Interviewer: A tyrosine on an exposed strand, with acidic residues nearby, marks this site on a bacterial TonB-dependent receptor plug domain-containing protein. The binder is a nanobody, numbered sequentially along its chain rather than by an antibody scheme.

The target sequence is: MITAEEIQSIQAATAFDAVQRLRPEFLRRGRVNVRDDTQALPVVYVDDVRYGGVDELKGIRASQVISIRYLNGADATTRYGTGHTGGALLVTTSASSTQGVESGPIRD

The starting nanobody is: EVQLVESGGGLVQAGGSLRLSCVASGISLINSGNAWYRQPPGNERDWVATIYRSLIGYADSVKGRFTVSRDNAKNTLYLQMNSLEPEDTATYYCWDASNRIWGQGTLVTVSS

Backbone model:
């Protein structure tokens, strides 16, 4: 898992930059015995919403990122279905962190 | 009472256009992630497009032809589909991330 602290320590500009510098293995094709190159790379989810492939990480400002977690192909397939043999990258943003405050007692 | 209702599907000739609507009831789409998926006959559901805050994403097969948008005042998600091809034939579903609910779907048939 990549944390906001790690991202800030390297002054990454985008989520892609952060992954490339901190966890380049997450961008590696798991293409051994895989015939579809797009399925060999992780699928990107932002706050549990499907956003695109790894290139779309370039559109996510690093300053908005709380964490980036990798799911391997088996776990990603269990969670999201077929087409995830390369796994998934789960990007959590500041908006999701704000919703986490609801674990406190203050509600309407 | 929480639901998403798709409309706007139908039969259209190749090269044509359709605009799908997804009206949310009992929930607000503002600040939620919303997506369109489609299920071609006899196949699994495929991701089509996402709108989430400033982030908009498209499947490669629809880039440049489809546009996702949201009208917050009408609590409605849209999918503008241009240059339709027979391969776009599917039941189209909208999805809301905050409530993790699907609509019931609207059928789009594209004929040659």
């Amino acid at each position: 898992m990549i944390t906001a602290e790690e991202i800030q320590s390297i002054q990454a500009a985008t989520a892609f930059d952060a992954v490339q510098r901190l966890r380049p293995e997450f961008l590696r094709r798991g293409r051994v015995n895989v015939r579809d190159d797009t399925q060999a790379l992780p699928v990107v989810y932002v706050d549990d919403v499907r956003y695109g492939g790894v290139d779309e990480l370039k559109g996510i400002r690093a300053s908005q990122v709380i964490s980036i977690r990798y799911l391997n192909g088996a776990d990603a397939t269990t969670r999201y279905g077929t087409g995830h043999t390369g796994g998934a990258l789960l990007v959590t943003t500041s908006a999701s962190s704000t919703q986490g405050v609801e674990s406190g007692p203050i509600r309407d | 009472e929480v639901q998403l209702v798709e409309s706007g599907g139908g039969l259209v000739q190749a090269g044509g256009s359709l605009r799908l609507s997804c009206v949310a009831s009992g929930i607000s789409l503002i600040n939620s992630g919303n997506a369109w998926y489609r299920q071609p006959p006899g196949n699994e559901r495929d991701w089509v497009a996402t709108i989430y805050r400033s982030l908009i994403g498209y499947a490669d097969s629809v880039k440049g032809r489809f546009t996702v948008s949201r009208d917050n005042a009408k609590n409605t998600l849209y999918l503008q589909m241009n240059s339709l091809e027979p391969e776009d034939t599917a039941t189209y579903y909208c999805w809301d991330a905050s409530n993790r609910i699907w609509g019931q779907g609207t059928l789009v048939t594209v004929s040659s």

How do they meet?

Designer: Every structure and outcome here is a computer prediction, and none is a measurement. The binder's framework Trp47 lies against target Arg50, Tyr51 and Gly52. In CDR2, Thr50 hydrogen bonds to the backbone of target Arg50, Tyr52 bonds to target Asp47, and Leu55 rests on target Val46 and Tyr51. The binder's Lys63 and Arg100 form salt bridges with target Glu56 and Asp48, respectively.

Interviewer: Each round mutates the parent sequence, the best binder so far. What comes of isoleucine in place of Leu55, in CDR2?

Designer: It is predicted to be very harmful. Leucine lies against target Val46 and Tyr51, whereas with isoleucine the binder has no reliable placement. The two are equally large, so branching next to the backbone may be the difficulty.

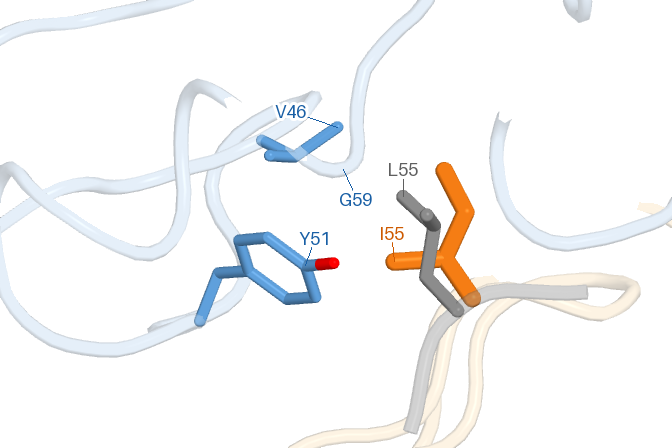
Isoleucine in place of Leu55, with the old side chain gray, the new one orange, and target Val46, Tyr51 and Gly59 blue. Throughout, dashed lines are the polar contacts of just the one model drawn; only those that persist from model to model count as bonds in the text.

Interviewer: What about aspartate in place of Ser54 and serine in place of Gly57, both in CDR2?

Designer: The predicted effect is positive, and this becomes the parent sequence. Glycine only grazes target Tyr51, while serine sits against it and hydrogen bonds to its backbone. Position 54 has no lasting contact before or after, and binder Leu55 loses target Val46. The new bond is a plausible cause, though the mutations arrive together.

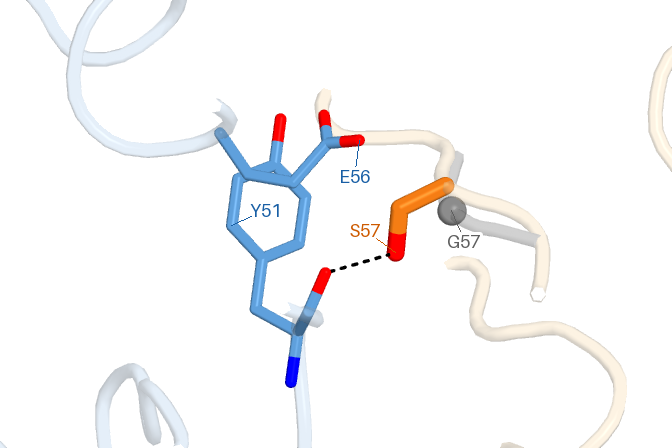
Serine in place of Gly57, with target Tyr51 and Glu56.

Interviewer: And threonine in place of Ser57, with isoleucine in place of Ser98 in CDR3?

Designer: That pair is far inferior by the score. Threonine keeps serine's contacts with target Tyr51 and also touches target Glu56, while neither residue at 98 steadily engages the target. The contacts don't explain so large a drop.

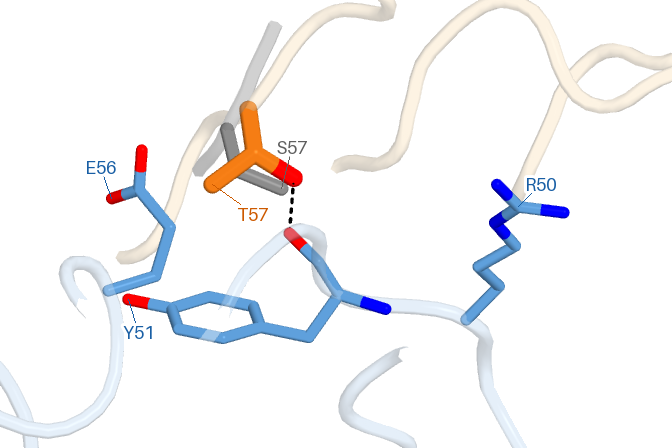
Threonine in place of Ser57, with target Arg50, Tyr51 and Glu56.

Interviewer: How does tryptophan in place of Ser57 fare alongside glutamine in place of Trp95, in CDR3?

Designer: The predicted effect is strongly negative, and no dependable complex emerges. Tryptophan may be too bulky where serine meets the backbone of target Tyr51. Binder Trp95 has no steady target contact, but it could support the nanobody's own fold.

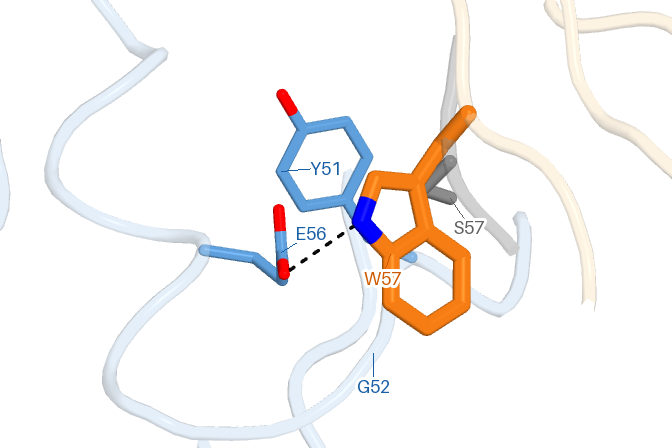
Tryptophan in place of Ser57, with target Tyr51, Gly52 and Glu56.

Interviewer: What happens with histidine in place of Tyr52, in CDR2, and alanine in place of Ser98?

Designer: The pair is predicted to be helpful, and both are carried forward. Histidine keeps the hydrogen bond to target Asp47 and leans on target Val49 instead of Val46. Binder Arg53 gains a salt bridge to target Asp47 and a hydrogen bond to target Thr93, while binder Trp47 bonds to the backbone of target Arg50. The smaller ring may let its neighbours settle closer, though Ala98, without a steady contact, could contribute indirectly.

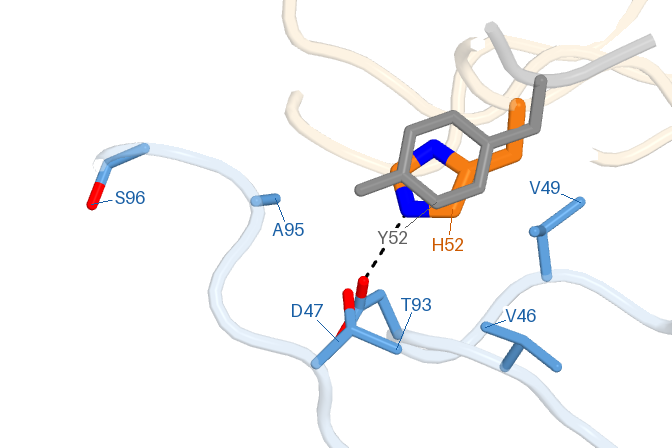
Histidine in place of Tyr52, with target Val46, Asp47, Val49 and Thr93.

Interviewer: Within CDR2, what of tryptophan in place of both Thr50 and Ile56?

Designer: By the score, it is far inferior. Threonine touches target Val49 and bonds to the backbone of target Arg50, while isoleucine just brushes target Tyr51. The variant cannot be placed with confidence, perhaps because two large rings keep it from approaching the strand.

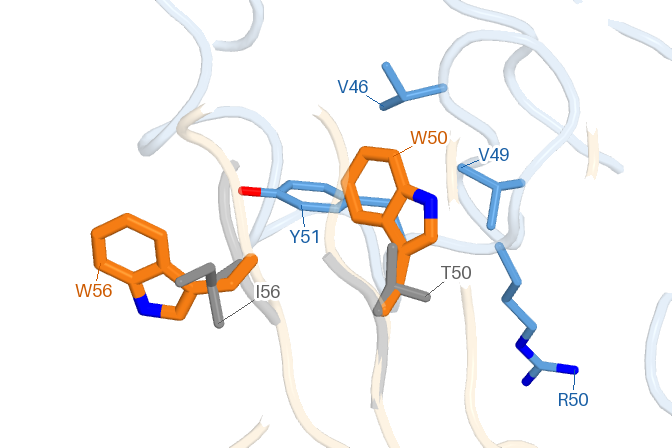
Tryptophan in place of Thr50 and Ile56, overlaid on the earlier pose with target Val49, Arg50 and Tyr51.

Interviewer: And threonine in place of Leu55, with tryptophan in place of Arg100 in CDR3?

Designer: This round is predicted to be harmful. Leucine here reaches target Tyr51 and Ile60, but threonine reaches only the tyrosine. Tryptophan removes a positive charge near target Arg79, yet trades the salt bridge with target Asp48 for simple packing. Binder His52 also switches its hydrogen bond from target Asp47 to Tyr51, so several losses could contribute.

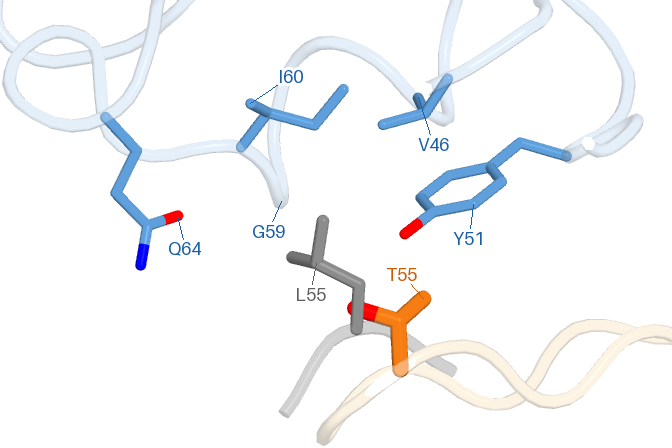
Threonine in place of Leu55, with target Val46, Tyr51 and Ile60.

Interviewer: What about histidine in place of Leu55 and, in CDR3, leucine in place of Ala97?

Designer: The predicted effect is negative. Histidine keeps target Tyr51, loses Ile60 and hydrogen bonds to Glu56. Leucine extends alanine's contact with target Val49 to Asp48 and Thr98. However, the binder shifts and its His52 leaves target Asp47, which may outweigh the additions.

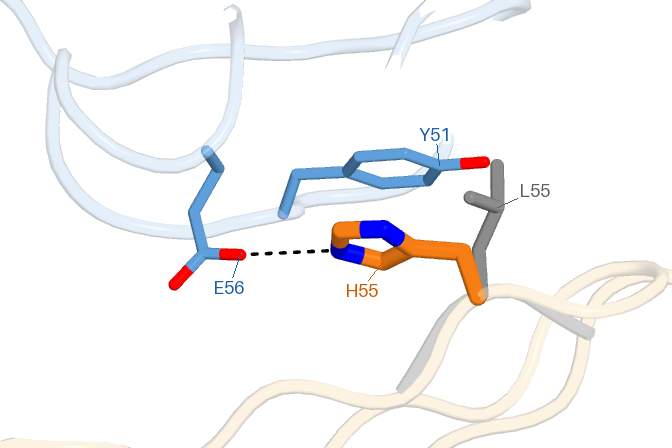
Histidine in place of Leu55, with the old binder overlaid on the new pose beside target Tyr51 and Glu56.

Interviewer: In CDR1, what does leucine in place of Asn34 do?

Designer: It is superior by the score and joins the parent sequence. Both side chains only skim target Val49, so the contacts don't explain the gain. A nonpolar residue might suit the binder's own packing here.

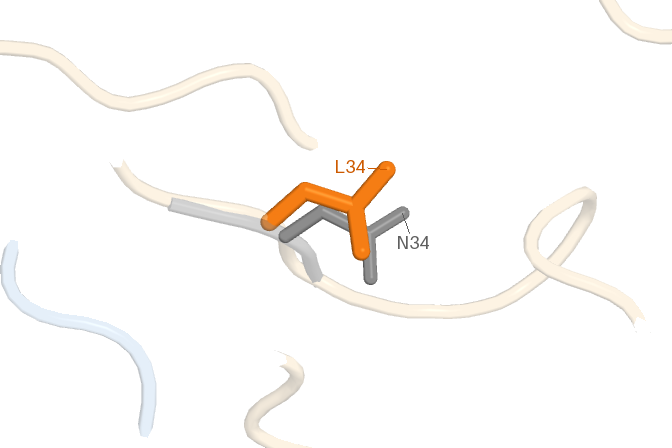
Leucine in place of Asn34, with no target residue close enough to draw.

Interviewer: How about phenylalanine in place of His52 and lysine in place of Ile56?

Designer: Together they are predicted to be very harmful, leaving no trustworthy binding arrangement. Phenylalanine cannot supply histidine's hydrogen bond to target Asp47, and lysine puts a charge where isoleucine lightly met target Tyr51. Either could be responsible.

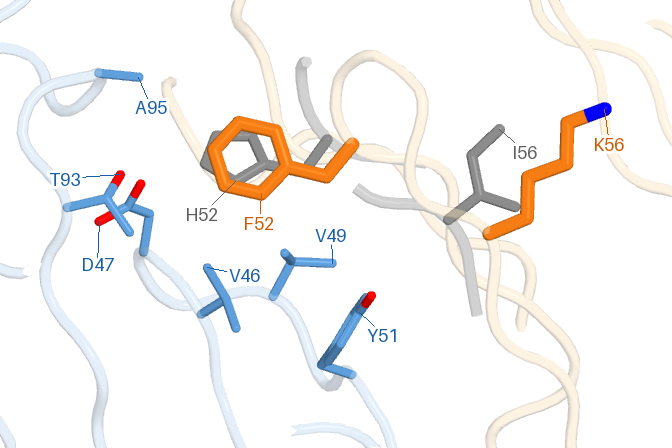
Phenylalanine in place of His52 and lysine in place of Ile56, with target Asp47, Val49 and Tyr51.

Interviewer: And leucine in place of His52, with tyrosine in place of its neighbour Arg53?

Designer: That variant is inferior by the score. Leucine touches target Val46 and Val49 but offers Asp47 no hydrogen bond. Tyrosine supplies one and stays against target Ala95, yet arginine's salt bridge to target Asp47 and bond to Thr93 disappear. This acidic spot seems to prefer the more polar, charged pair.

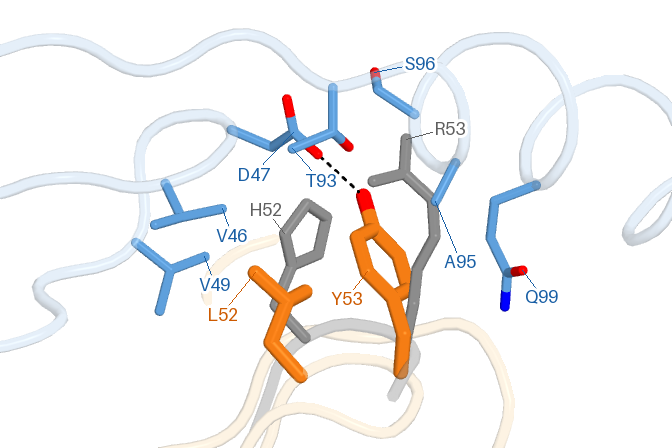
Leucine in place of His52 and tyrosine in place of Arg53, with target Asp47, Val49, Thr93 and Ala95.

Interviewer: What follows from lysine in place of Arg100?

Designer: It is predicted to be harmless, with about the same standing, so the parent sequence keeps arginine. The salt bridge with target Asp48 dwindles to a glancing contact. That suggests the bridge itself is dispensable, at least while a positive charge remains nearby.

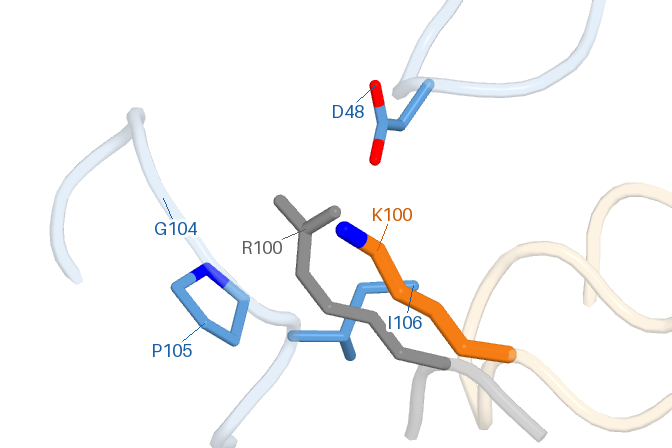
Lysine in place of Arg100, with target Asp48 and Pro105.

Interviewer: What about asparagine in place of Leu34 and phenylalanine in place of Ser57?

Designer: A large negative effect is predicted. Position 34 still hardly meets target Val49, but an earlier gain is undone. Phenylalanine lies on target Tyr51 and Glu56 without serine's backbone bond. The binder moves, breaking the links from its His52 to target Asp47 and its Lys63 to target Glu56.

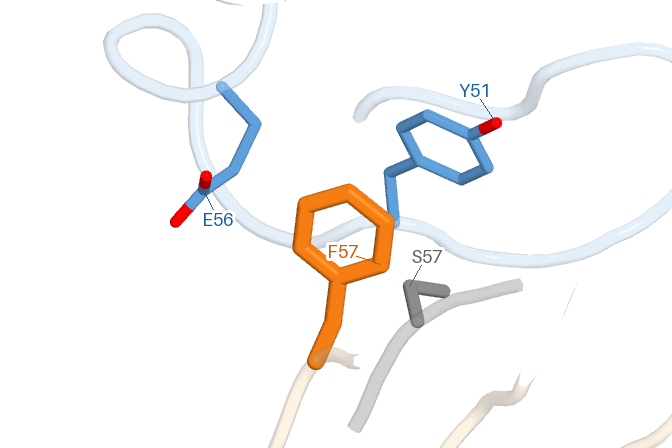
Phenylalanine in place of Ser57, with target Tyr51 and Glu56.

Interviewer: And threonine in place of Leu34, with glutamine in place of Arg100?

Designer: These mutations are predicted to be harmful. Threonine, like leucine, scarcely reaches target Val49, and neutral glutamine has no lasting contact where arginine paired with target Asp48. The cost could come from losing the charge, the leucine or both.

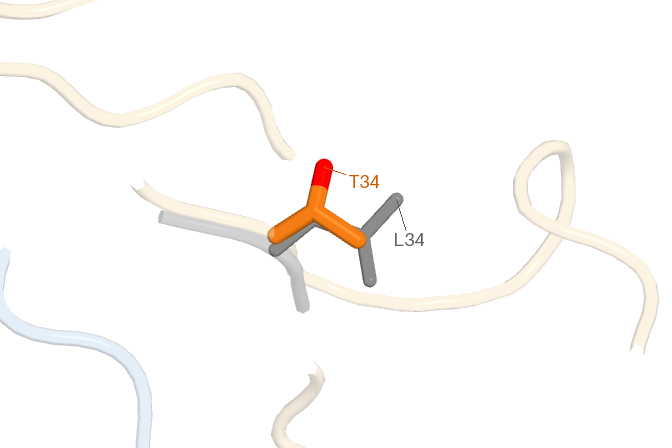
Threonine in place of Leu34, with no target residue near enough to show.

Interviewer: How do leucine in place of Gly33, in CDR1, and serine in place of Ala97 fare?

Designer: They are far inferior by the score, and the binder's position becomes uncertain. In the parent sequence, glycine brushes target Val49 and alanine rests on it. Leucine may crowd that spot or strain the loop, while serine brings a hydroxyl to a nonpolar contact.

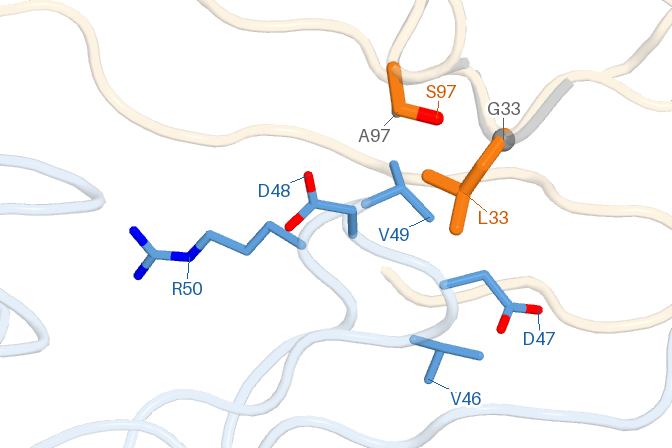
Leucine in place of Gly33 and serine in place of Ala97, overlaid on the earlier pose with target Asp48 and Val49.

Interviewer: What happens with tyrosine in place of His52 and glycine in place of Ser57?

Designer: Restoring those starting residues is predicted to be very harmful. Tyrosine still bonds to target Asp47 but trades Val49 for Val46, and glycine gives up the backbone bond and close packing at target Tyr51. Binder Asp54, Ala98 and Leu34 all remain, so histidine, serine or both appear to matter in their own right.

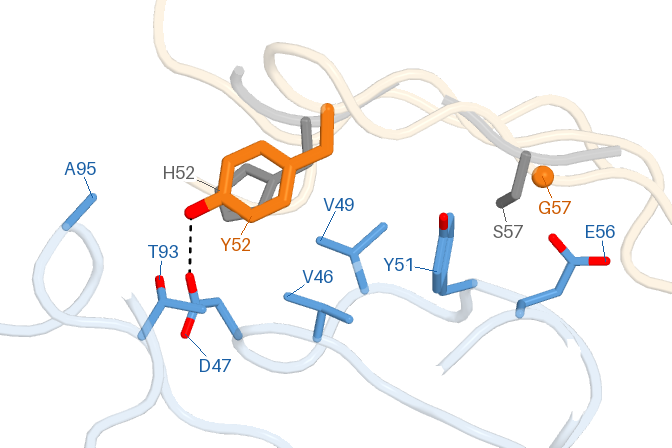
Tyrosine in place of His52 and glycine in place of Ser57, with target Val46, Asp47, Val49 and Tyr51.

Interviewer: And tryptophan in place of Ser57 on its own?

Designer: Its predicted effect is strongly negative. Serine's close fit against target Tyr51 gives way to a complex with no reliable geometry. This mutation alone is enough to cause the drop, probably because there is little room beside the strand.

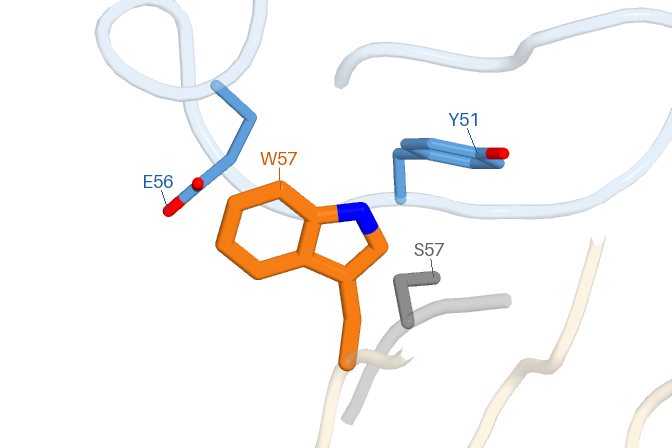
Tryptophan in place of Ser57, with target Tyr51 and Glu56.

Interviewer: What of arginine in place of Leu55 and asparagine in place of Ser57?

Designer: By the score, the pair is much inferior. Both keep their contacts with target Tyr51. Arginine adds a salt bridge to target Glu56 and a bond to the backbone of Gly59, and asparagine also bonds to that glutamate. But the binder shifts, its Lys63 loses target Glu56, and its His52 loses Val49 and the bond to Asp47 on the target. The new polar contacts seem to displace more useful ones.

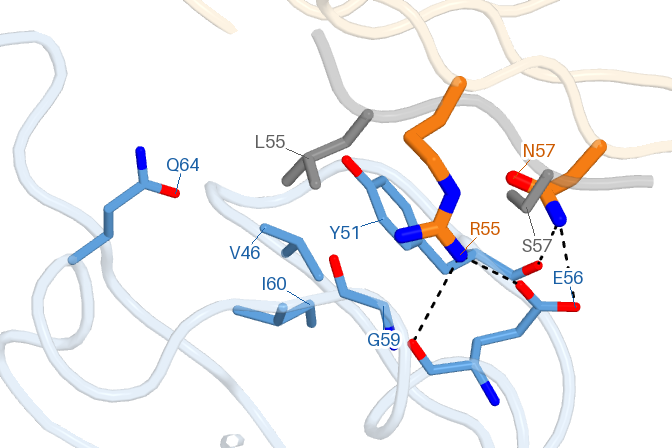
Arginine in place of Leu55 and asparagine in place of Ser57, with target Tyr51, Glu56 and Gly59.

Interviewer: How about lysine in place of His52 and glycine in place of Ser57?

Designer: That combination is predicted to be very harmful, with no credible placement on the target. Lysine could in principle pair with target Asp47, but may not reproduce the ring's fit against Asp47 and Val49. Glycine also removes the hydroxyl beside target Tyr51, so the blame cannot be divided.

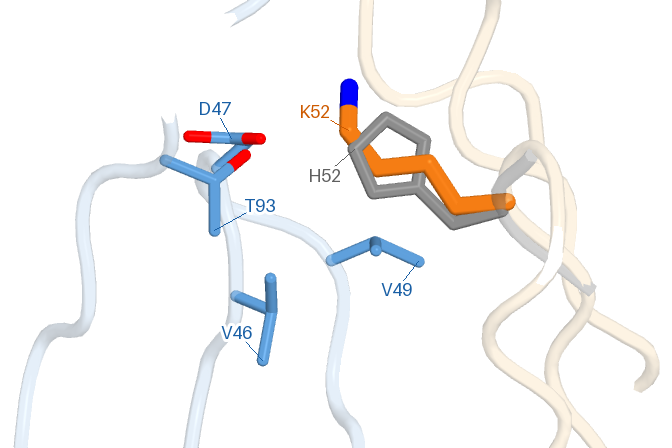
Lysine in place of His52, overlaid on the earlier pose with target Val46, Asp47, Val49 and Thr93.

Interviewer: Which design comes out best overall?

Designer: The one with leucine in place of Asn34, histidine in place of Tyr52, aspartate in place of Ser54, serine in place of Gly57 and alanine in place of Ser98. It is far superior to the start by the score, and its interface is confidently predicted.

Its sequence is: EVQLVESGGGLVQAGGSLRLSCVASGISLINSGLAWYRQPPGNERDWVATIHRDLISYADSVKGRFTVSRDNAKNTLYLQMNSLEPEDTATYYCWDAANRIWGQGTLVTVSS

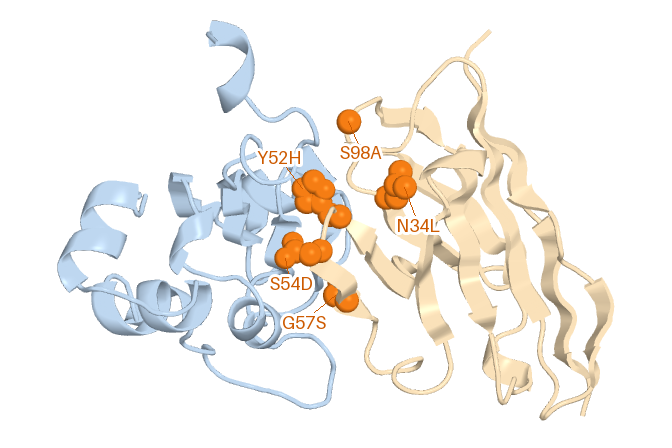
The whole final complex, with the target pale blue, the binder pale orange and the side chains that differ from the start as orange spheres.

Interviewer: So what does this target want from a binder?

Designer: The predictions favor a close fit along the target strand from Val49 to Gly52, with the binder's Trp47, Thr50 and a small serine at 57 hydrogen bonding to its backbone. They favor a compact polar ring at 52 and arginine at 53 facing target Asp47, leucine at 55 against target Tyr51, and alanine at 97 against target Val49. Leucine is also preferred at 34, despite hardly touching the target.

Around that core, the modelled charges are complementary. Binder Lys63 meets target Glu56, binder Asp54 pairs with target Arg61 in the final complex, and either arginine or lysine serves at 100 near target Asp48.

The predictions argue most directly against isoleucine at 55 and tryptophan at 57. Paired mutations also caution against bulk at 33, 50 and 56, nonpolar residues at 52, and neutral ones at 53 or 100. They give no reward for extra contacts with target Glu56 that shift the binder and cost its His52 the bond to target Asp47.